Nanobody variants against a cytoplasmic protein from Verrucomicrobiales

A glycine sat between two helical stretches of the target, with no side chain to shield its backbone from a partner. Around it lay the site for our nanobody, on a cytoplasmic protein from Verrucomicrobiales. Every structure here, and every shift in binding, came from computation, with no measurement to confirm it.

The target sequence, possibly one domain of the protein, was: MEFAEIDREQWRQIYEDLCVYRMPFGKYKGLLLVALPDEYLMWFKDKGFPTGRLGELMTFVYEVKMAGAAEVFDPIRRAEHTQAELKKKKR

The starting nanobody was: QLQLVESGGGLVQAGGSMRLSCAASGSISTNNAGWHRQAPGKQRELVAAILLGKIIRDDSVKGRFTISRDNTKNTVYLQMNSLKVEDTAVYYCARKIFGPGGSKRYWGQGTQVTVSS

Predicted structure:
Amino acid sequence: MEFAEIDREQWRQIYEDLCVYRMPFGKYKGLLLVALPDEYLMWFKDKGFPTGRLGELMTFVYEVKMAGAAEVFDPIRRAEHTQAELKKKKR
Amino acid sequence: QLQLVESGGGLVQAGGSMRLSCAASGSISTNNAGWHRQAPGKQRELVAAILLGKIIRDDSVKGRFTISRDNTKNTVYLQMNSLKVEDTAVYYCARKIFGPGGSKRYWGQGTQVTVSS
Repeated sequence: MEFAEIDREQWRQIYEDLCVYRMPFGKYKGLLLVALPDEYLMWFKDKGFPTGRLGELMTFVYEVKMAGAAEVFDPIRRAEHTQAELKKKKR
Repeated sequence: QLQLVESGGGLVQAGGSMRLSCAASGSISTNNAGWHRQAPGKQRELVAAILLGKIIRDDSVKGRFTISRDNTKNTVYLQMNSLKVEDTAVYYCARKIFGPGGSKRYWGQGTQVTVSS
């Protein structure tokens, strides 16, 4: 089976989108897509992911999680945490 | 109950090749998997992952390591070519499975790869 490798530029584009793209509806509206619970992503897997970029990103997050490789998202999670801490310091 | 068993590690000279296997025993609903490694004194890092129709590979192993799978055997492989001393590590495979009580990531026991100069 031939697989398409995700190259450095595709990674950059995906990462930039995952840093800013938040769930626009539903129970977890406002969360970064990487922060969506596994079971919620599984529900979309079963029912169908949204069309367009949102669905592409959600599918990617789901697939990486199923590969046991979610640590590739750690820089995004650390950046989210750092922003929250900086806001607390500026109070 | 899912078990992941890595095999194929050992001692090899720099420039050599080695193939690691990760066999899953039990029923699985996905063939996505990732290979990780942990060198002495370092944190565990992702080496390569195989997704539906796509692969991810760390830049340090690009062109040298190839991830593949055989769905009929529930086995994922890591073909390692042009091995370097810095590839020395314990290699682990991982998968995530949904089950009673939620999702859980499963790890194999690890297999030692030692590359001598």

Numbering ran sequentially along each chain, following no antibody scheme. That glycine, the target's Gly68, formed backbone hydrogen bonds with the nanobody's His36 and Arg105. CDR1 met the target helix around Glu63, CDR2 paired with the target backbone at Ala4 and Ile6, and CDR3 reached the target's Asp38 and Met42. A script chose the swaps, making each variant from the best design so far, the parent.

We began with Ala49Tyr + Gly102Ala, which came out far behind in the prediction. Ala49 in CDR2 had only grazed the target's Ala67 and Ala69, as Gly102 in CDR3 had its Glu39. The variant could not be placed reliably. Perhaps tyrosine lacked room, but either swap could have been responsible.

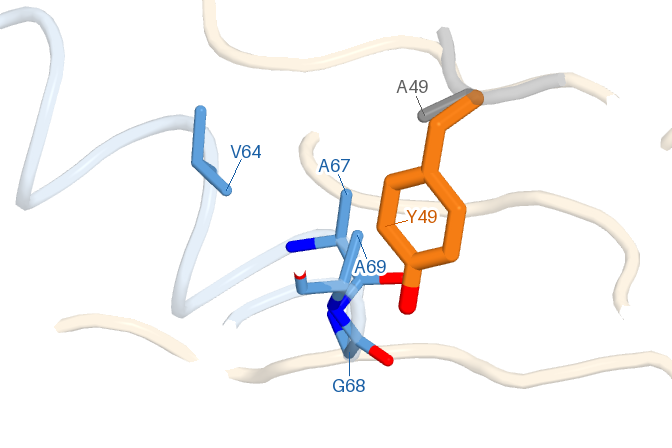
Ala49Tyr laid onto the parent's pose, with the old side chain gray, the new one orange, and the target's Val64, Ala67, Gly68 and Ala69 blue. Each close-up shows one of several predicted models, with close polar atoms joined by dashes; some don't hold up in repeat predictions, and the text doesn't count them.

Arg57Tyr + Arg105Val brought a large predicted loss. Arg57 in CDR2 had formed a salt bridge with the target's Glu5, and Arg105 in CDR3 with its Glu71. With both positive charges removed, no dependable pose emerged.

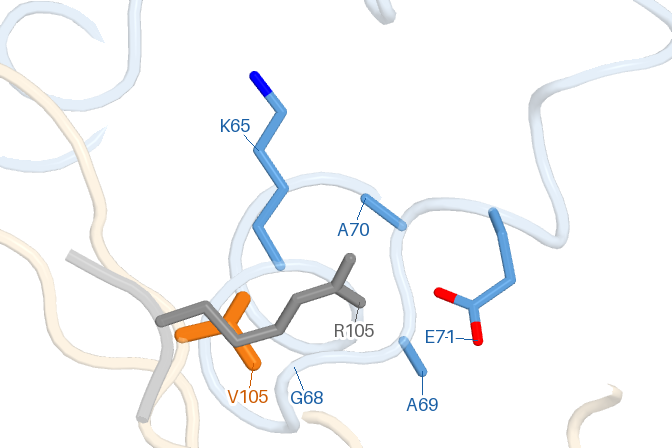
Arg105Val laid onto the parent's pose, near the target's Gly68 and Glu71.

Ile50Glu was expected to reduce affinity sharply. This CDR2 isoleucine had rested against the target's Phe3, and the variant had no convincing binding mode. A carboxylate, costly to strip of water, probably made a poor neighbour for that aromatic ring.

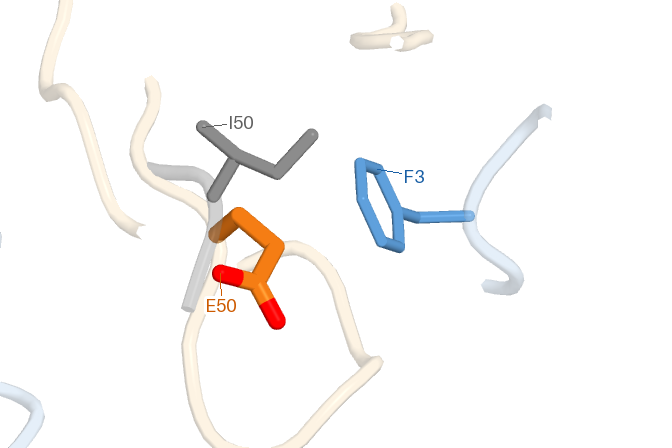
Ile50Glu beside the target's Phe3.

Arg57Tyr alone also fell far behind in the prediction, again without a trustworthy pose. Arginine had both lain along the target's Glu5 and paired with its charge. Tyrosine could offer bulk but no positive charge, which suggested that the salt bridge mattered.

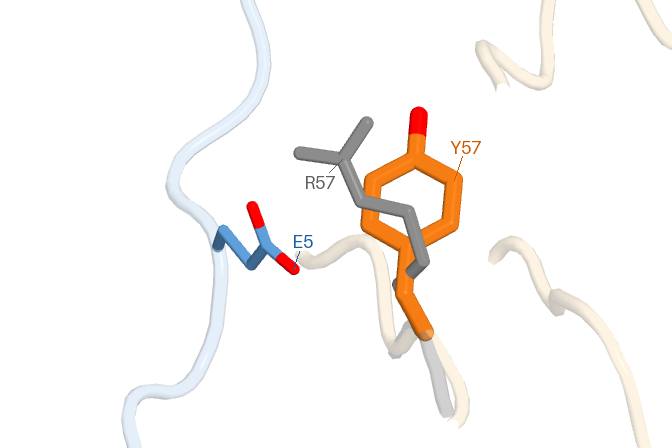
Arg57Tyr laid onto the parent's pose, beside the target's Glu5.

Phe98Pro + Arg105Gln, both in CDR3, gave a predicted gain and became the parent. Phenylalanine had touched the target's Asp38, Met42, Tyr62 and Met66, whereas proline kept only the methionines. Glutamine gave up the salt bridge to the target's Glu71 but still lay against Gly68 and hydrogen bonded to its backbone. Losing contacts hardly explained a gain. Proline may have stiffened the loop, though neither swap was tried alone.

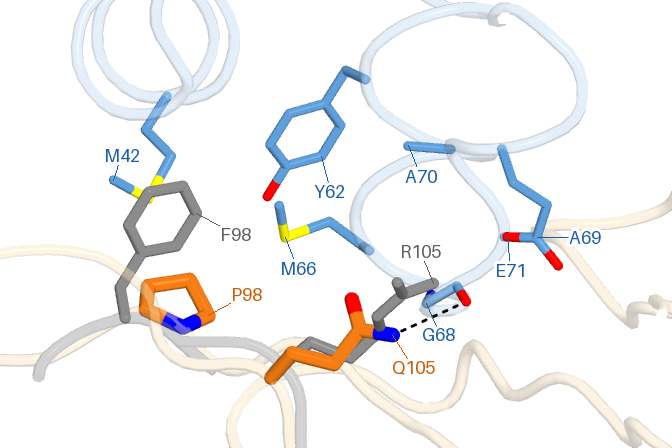
Phe98Pro + Arg105Gln with the target's Met42, Tyr62, Met66, Gly68 and Glu71.

On this new parent, Asn32Ser was a predicted loss. In CDR1, serine still touched the target's Met66 and Ala67, but lacked asparagine's hydrogen bonds to the side chain and backbone of Glu63. The backbone bond from the nanobody's Leu52 to that glutamate disappeared too. Serine was probably too short to support this network.

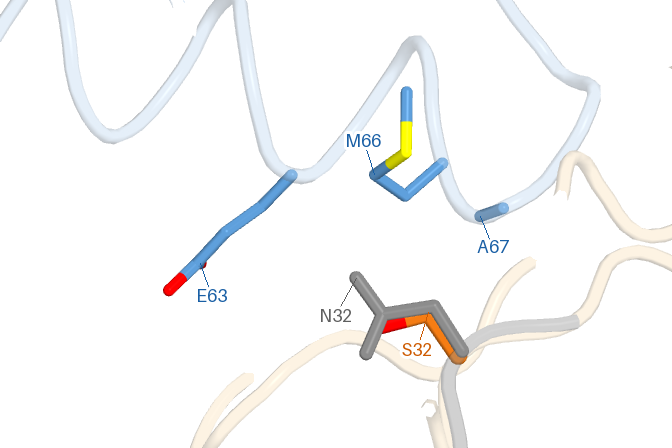
Asn32Ser with the target's Glu63, Met66 and Ala67.

The prediction put Lys96Tyr far behind. This CDR3 lysine had formed a salt bridge with the target's Asp38, leaned on its Lys65 and Met66, and bonded backbone to backbone with Met66. The nanobody now adopted a different pose, with tyrosine against the target's Phe3. Lysine's slender chain and charged tip had apparently helped fix the orientation.

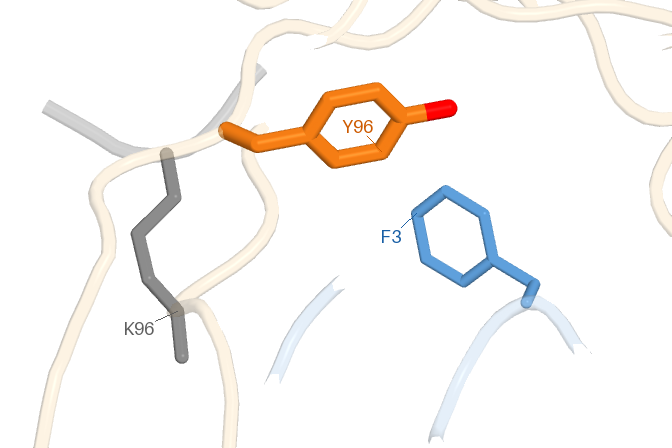
Lys96Tyr near the target's Phe3, with the parent laid onto the new pose.

Ala33Ile, in CDR1, was expected to reduce affinity. Either side chain merely brushed the target's Ala67, and the changes appeared in CDR2. The nanobody's Ile56 traded the target's Phe60 for Ile6, Leu52 lost its bond to the target's Glu63, and Arg57 stopped packing against the target's Glu5. Added bulk may have nudged the neighbouring loop.

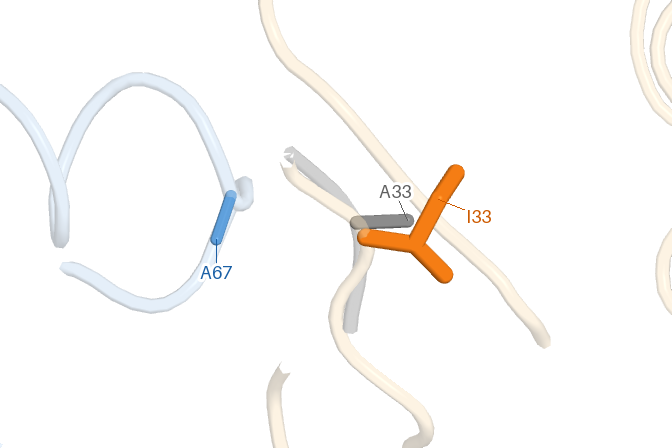
Ala33Ile beside the target's Ala67.

Leu52Asp was expected to enhance affinity, and it was carried forward. This CDR2 position kept its backbone hydrogen bond to the target's Glu63, but now put a negative charge near that glutamate, normally an unfavorable arrangement. The nanobody's Ser103 also stopped packing against the target's Asp38. The contacts left this gain unexplained.

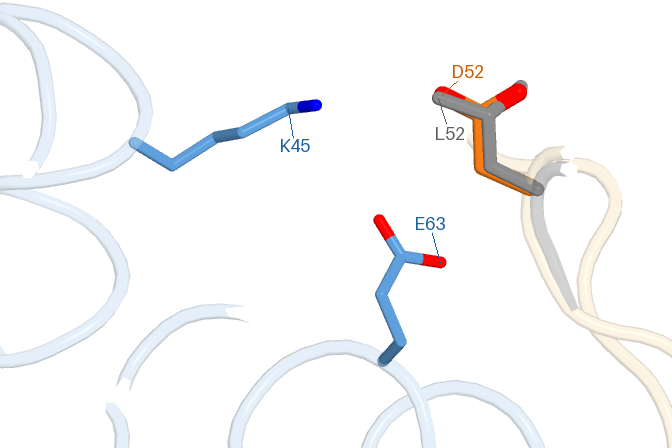
Leu52Asp with the target's Lys45 and Glu63.

Against the updated parent, Ala49Phe + Gly53Tyr produced a large predicted loss. Phenylalanine reached the target's Trp11, Val64 and Ala69, while tyrosine met its Glu63 but lost glycine's backbone bond to Ala4. The nanobody's Leu46 gained contact with the target's Glu71, yet Ile50 and Ile56 came away from the target's Phe3, Trp11 and Phe60. The new rings together seemed to unseat CDR2.

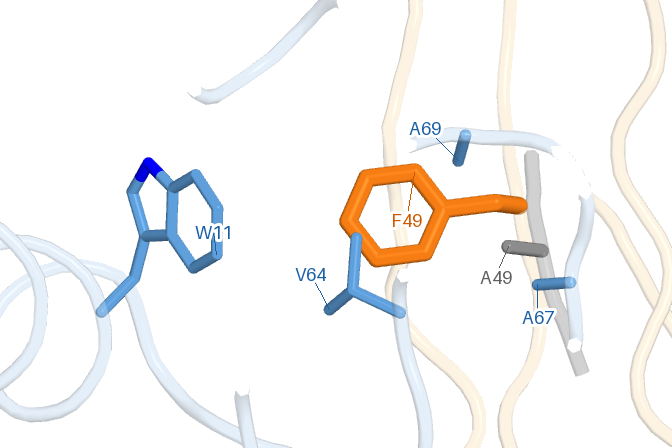
Ala49Phe among the target's Trp11, Val64, Ala67 and Ala69.

Ile55Thr + Lys96Tyr came out far behind in the prediction. Ile55 had touched the target's Phe3 and paired with its backbone at Ala4 and Ile6, whereas threonine held no consistent contact. The pose changed again, with Tyr96 on the target's Phe3. Since Lys96Tyr had already been damaging alone, threonine's share remained unclear.

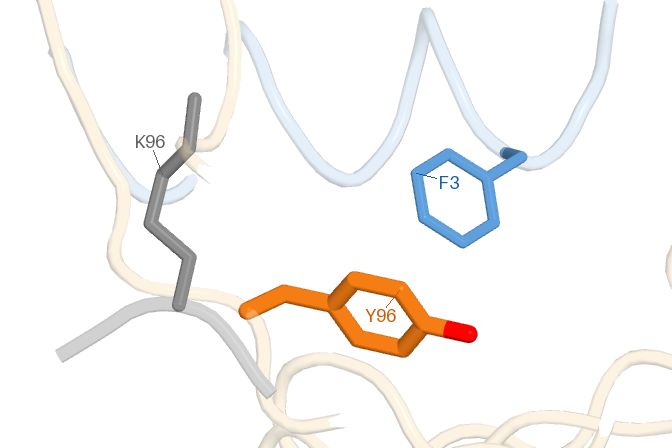
Lys96Tyr in the double variant, near the target's Phe3, with the parent laid onto the new pose.

For Asn32Ser + Asp52Ala, the result was a predicted loss. Both positions gave up their hydrogen bonds to the target's Glu63, and alanine only skimmed that residue and the target's Phe3. This echoed Asn32Ser alone, so it told us little about alanine.

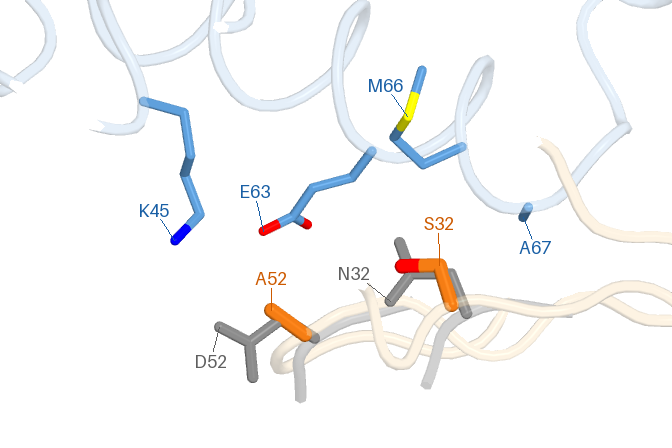
Asn32Ser + Asp52Ala with the target's Lys45, Glu63, Met66 and Ala67.

Gln105Tyr trailed the parent in the prediction. Tyrosine still covered the target's Gly68 but lost the hydrogen bond to its backbone, and the nanobody's Ser103 shifted its packing from the target's Met42 to Asp38. Arginine and glutamine had both made that bond, suggesting that a flexible donor suited the exposed backbone better than a rigid ring.

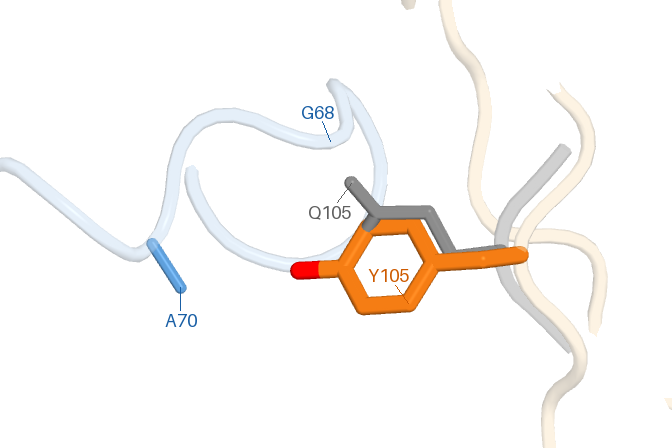
Gln105Tyr with the target's Gly68 and Ala70.

Ala49Lys + Asp52Ala was expected to reduce affinity greatly. The parent had Ala49 lightly touching the target's Ala67 and Ala69, and Asp52 bonded to its Glu63, but the variant yielded no reliable pose. Every larger residue at position 49 had accompanied a large loss, hinting at tight space, though always alongside another swap.

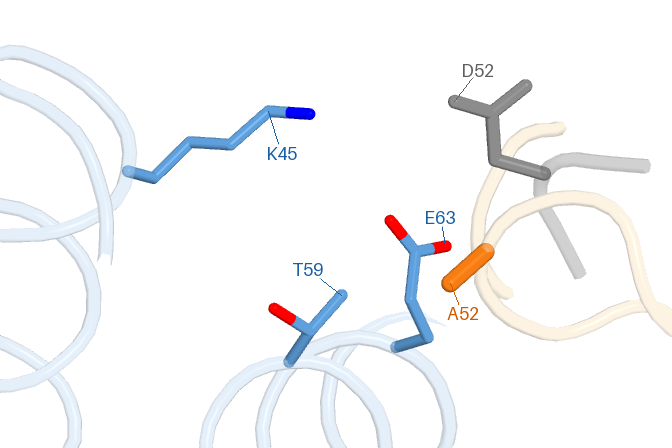
Asp52Ala laid onto the parent's pose, near the target's Lys45, Thr59 and Glu63.

Ala33Met + Ile56Leu led to a predicted loss. Methionine, like alanine, scarcely met the target's Ala67, and leucine kept the target's Trp11 but lost Phe60. Meanwhile the nanobody's Asp52 settled against the target's Glu63, and Ser103 left the target's Met42. The altered branching at position 56 was one possible cause, and bulk at 33 another.

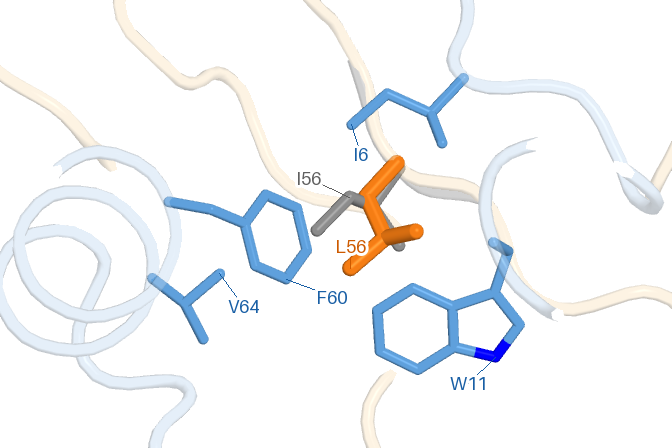
Ile56Leu among the target's Ile6, Trp11, Phe60 and Val64.

Ala33Met by itself also came out behind in the prediction. Its contact with the target's Ala67 stayed marginal, yet the unchanged Ile56 moved from the target's Phe60 to Ile6, and Ser103 again left the target's Met42. So those contacts could be lost without the leucine.

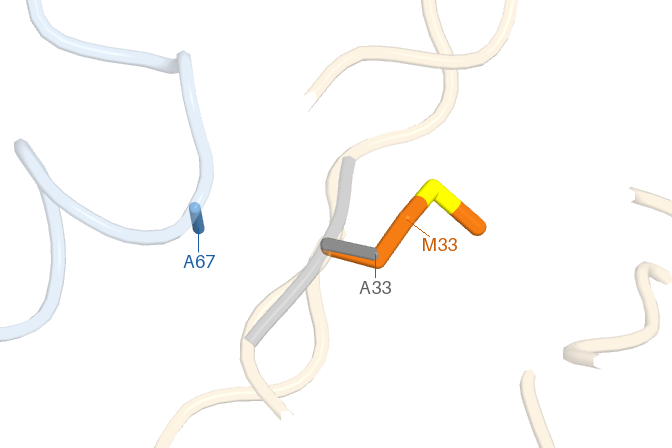
Ala33Met beside the target's Ala67.

With Ala33Phe, affinity was likewise expected to fall. The ring hardly engaged the target's Ala67, and the nanobody's Ile56 and Ser103 shifted as they had with methionine. Branched, flexible and aromatic replacements had all cost the contact with the target's Phe60, pointing to an indirect effect of size.

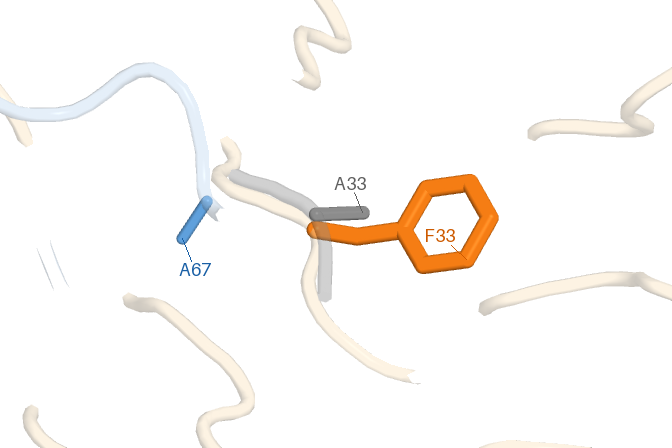
Ala33Phe beside the target's Ala67.

The best design overall therefore carried Leu52Asp + Phe98Pro + Arg105Gln. It came out far ahead of the start in the prediction, with moderate confidence in its modelled interface.

Its sequence was: QLQLVESGGGLVQAGGSMRLSCAASGSISTNNAGWHRQAPGKQRELVAAILDGKIIRDDSVKGRFTISRDNTKNTVYLQMNSLKVEDTAVYYCARKIPGPGGSKQYWGQGTQVTVSS

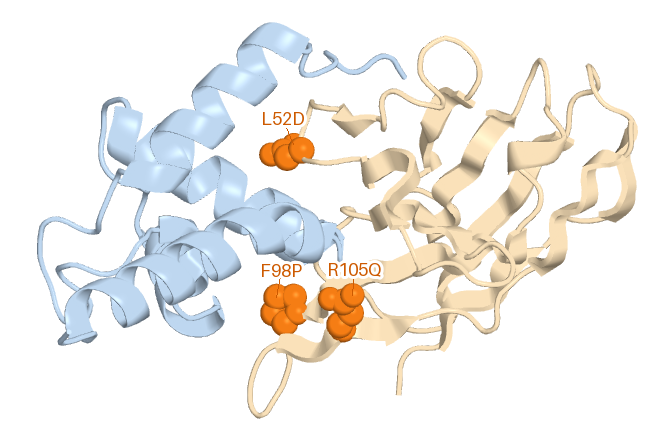
The whole final complex, with the target pale blue, the nanobody pale orange, and the side chains that differed from the start as orange spheres.

So what did this target want? The predictions favored positive side chains at binder positions 57 and 96, facing the target's Glu5 and Asp38, and hydrophobic ones at 50 and 56, against its Phe3, Trp11 and Phe60. They favored hydrogen bonders with enough reach, asparagine at 32 for the target's Glu63 and glutamine at 105 for its Gly68 backbone. The leading designs also kept the binder's Gly53 and Ile55 paired with the target backbone. Aspartate at 52 was preferred to leucine for unclear reasons, and proline at 98 was favored in company with Gln105.

The predictions argued against enlarging the binder's Ala33 and probably Ala49, against an acid at 50, and against tyrosine at 57, 96 or 105. On the whole, they favored keeping the small positions small, so that the neighbouring hydrogen bonds and hydrophobic contacts stayed in place.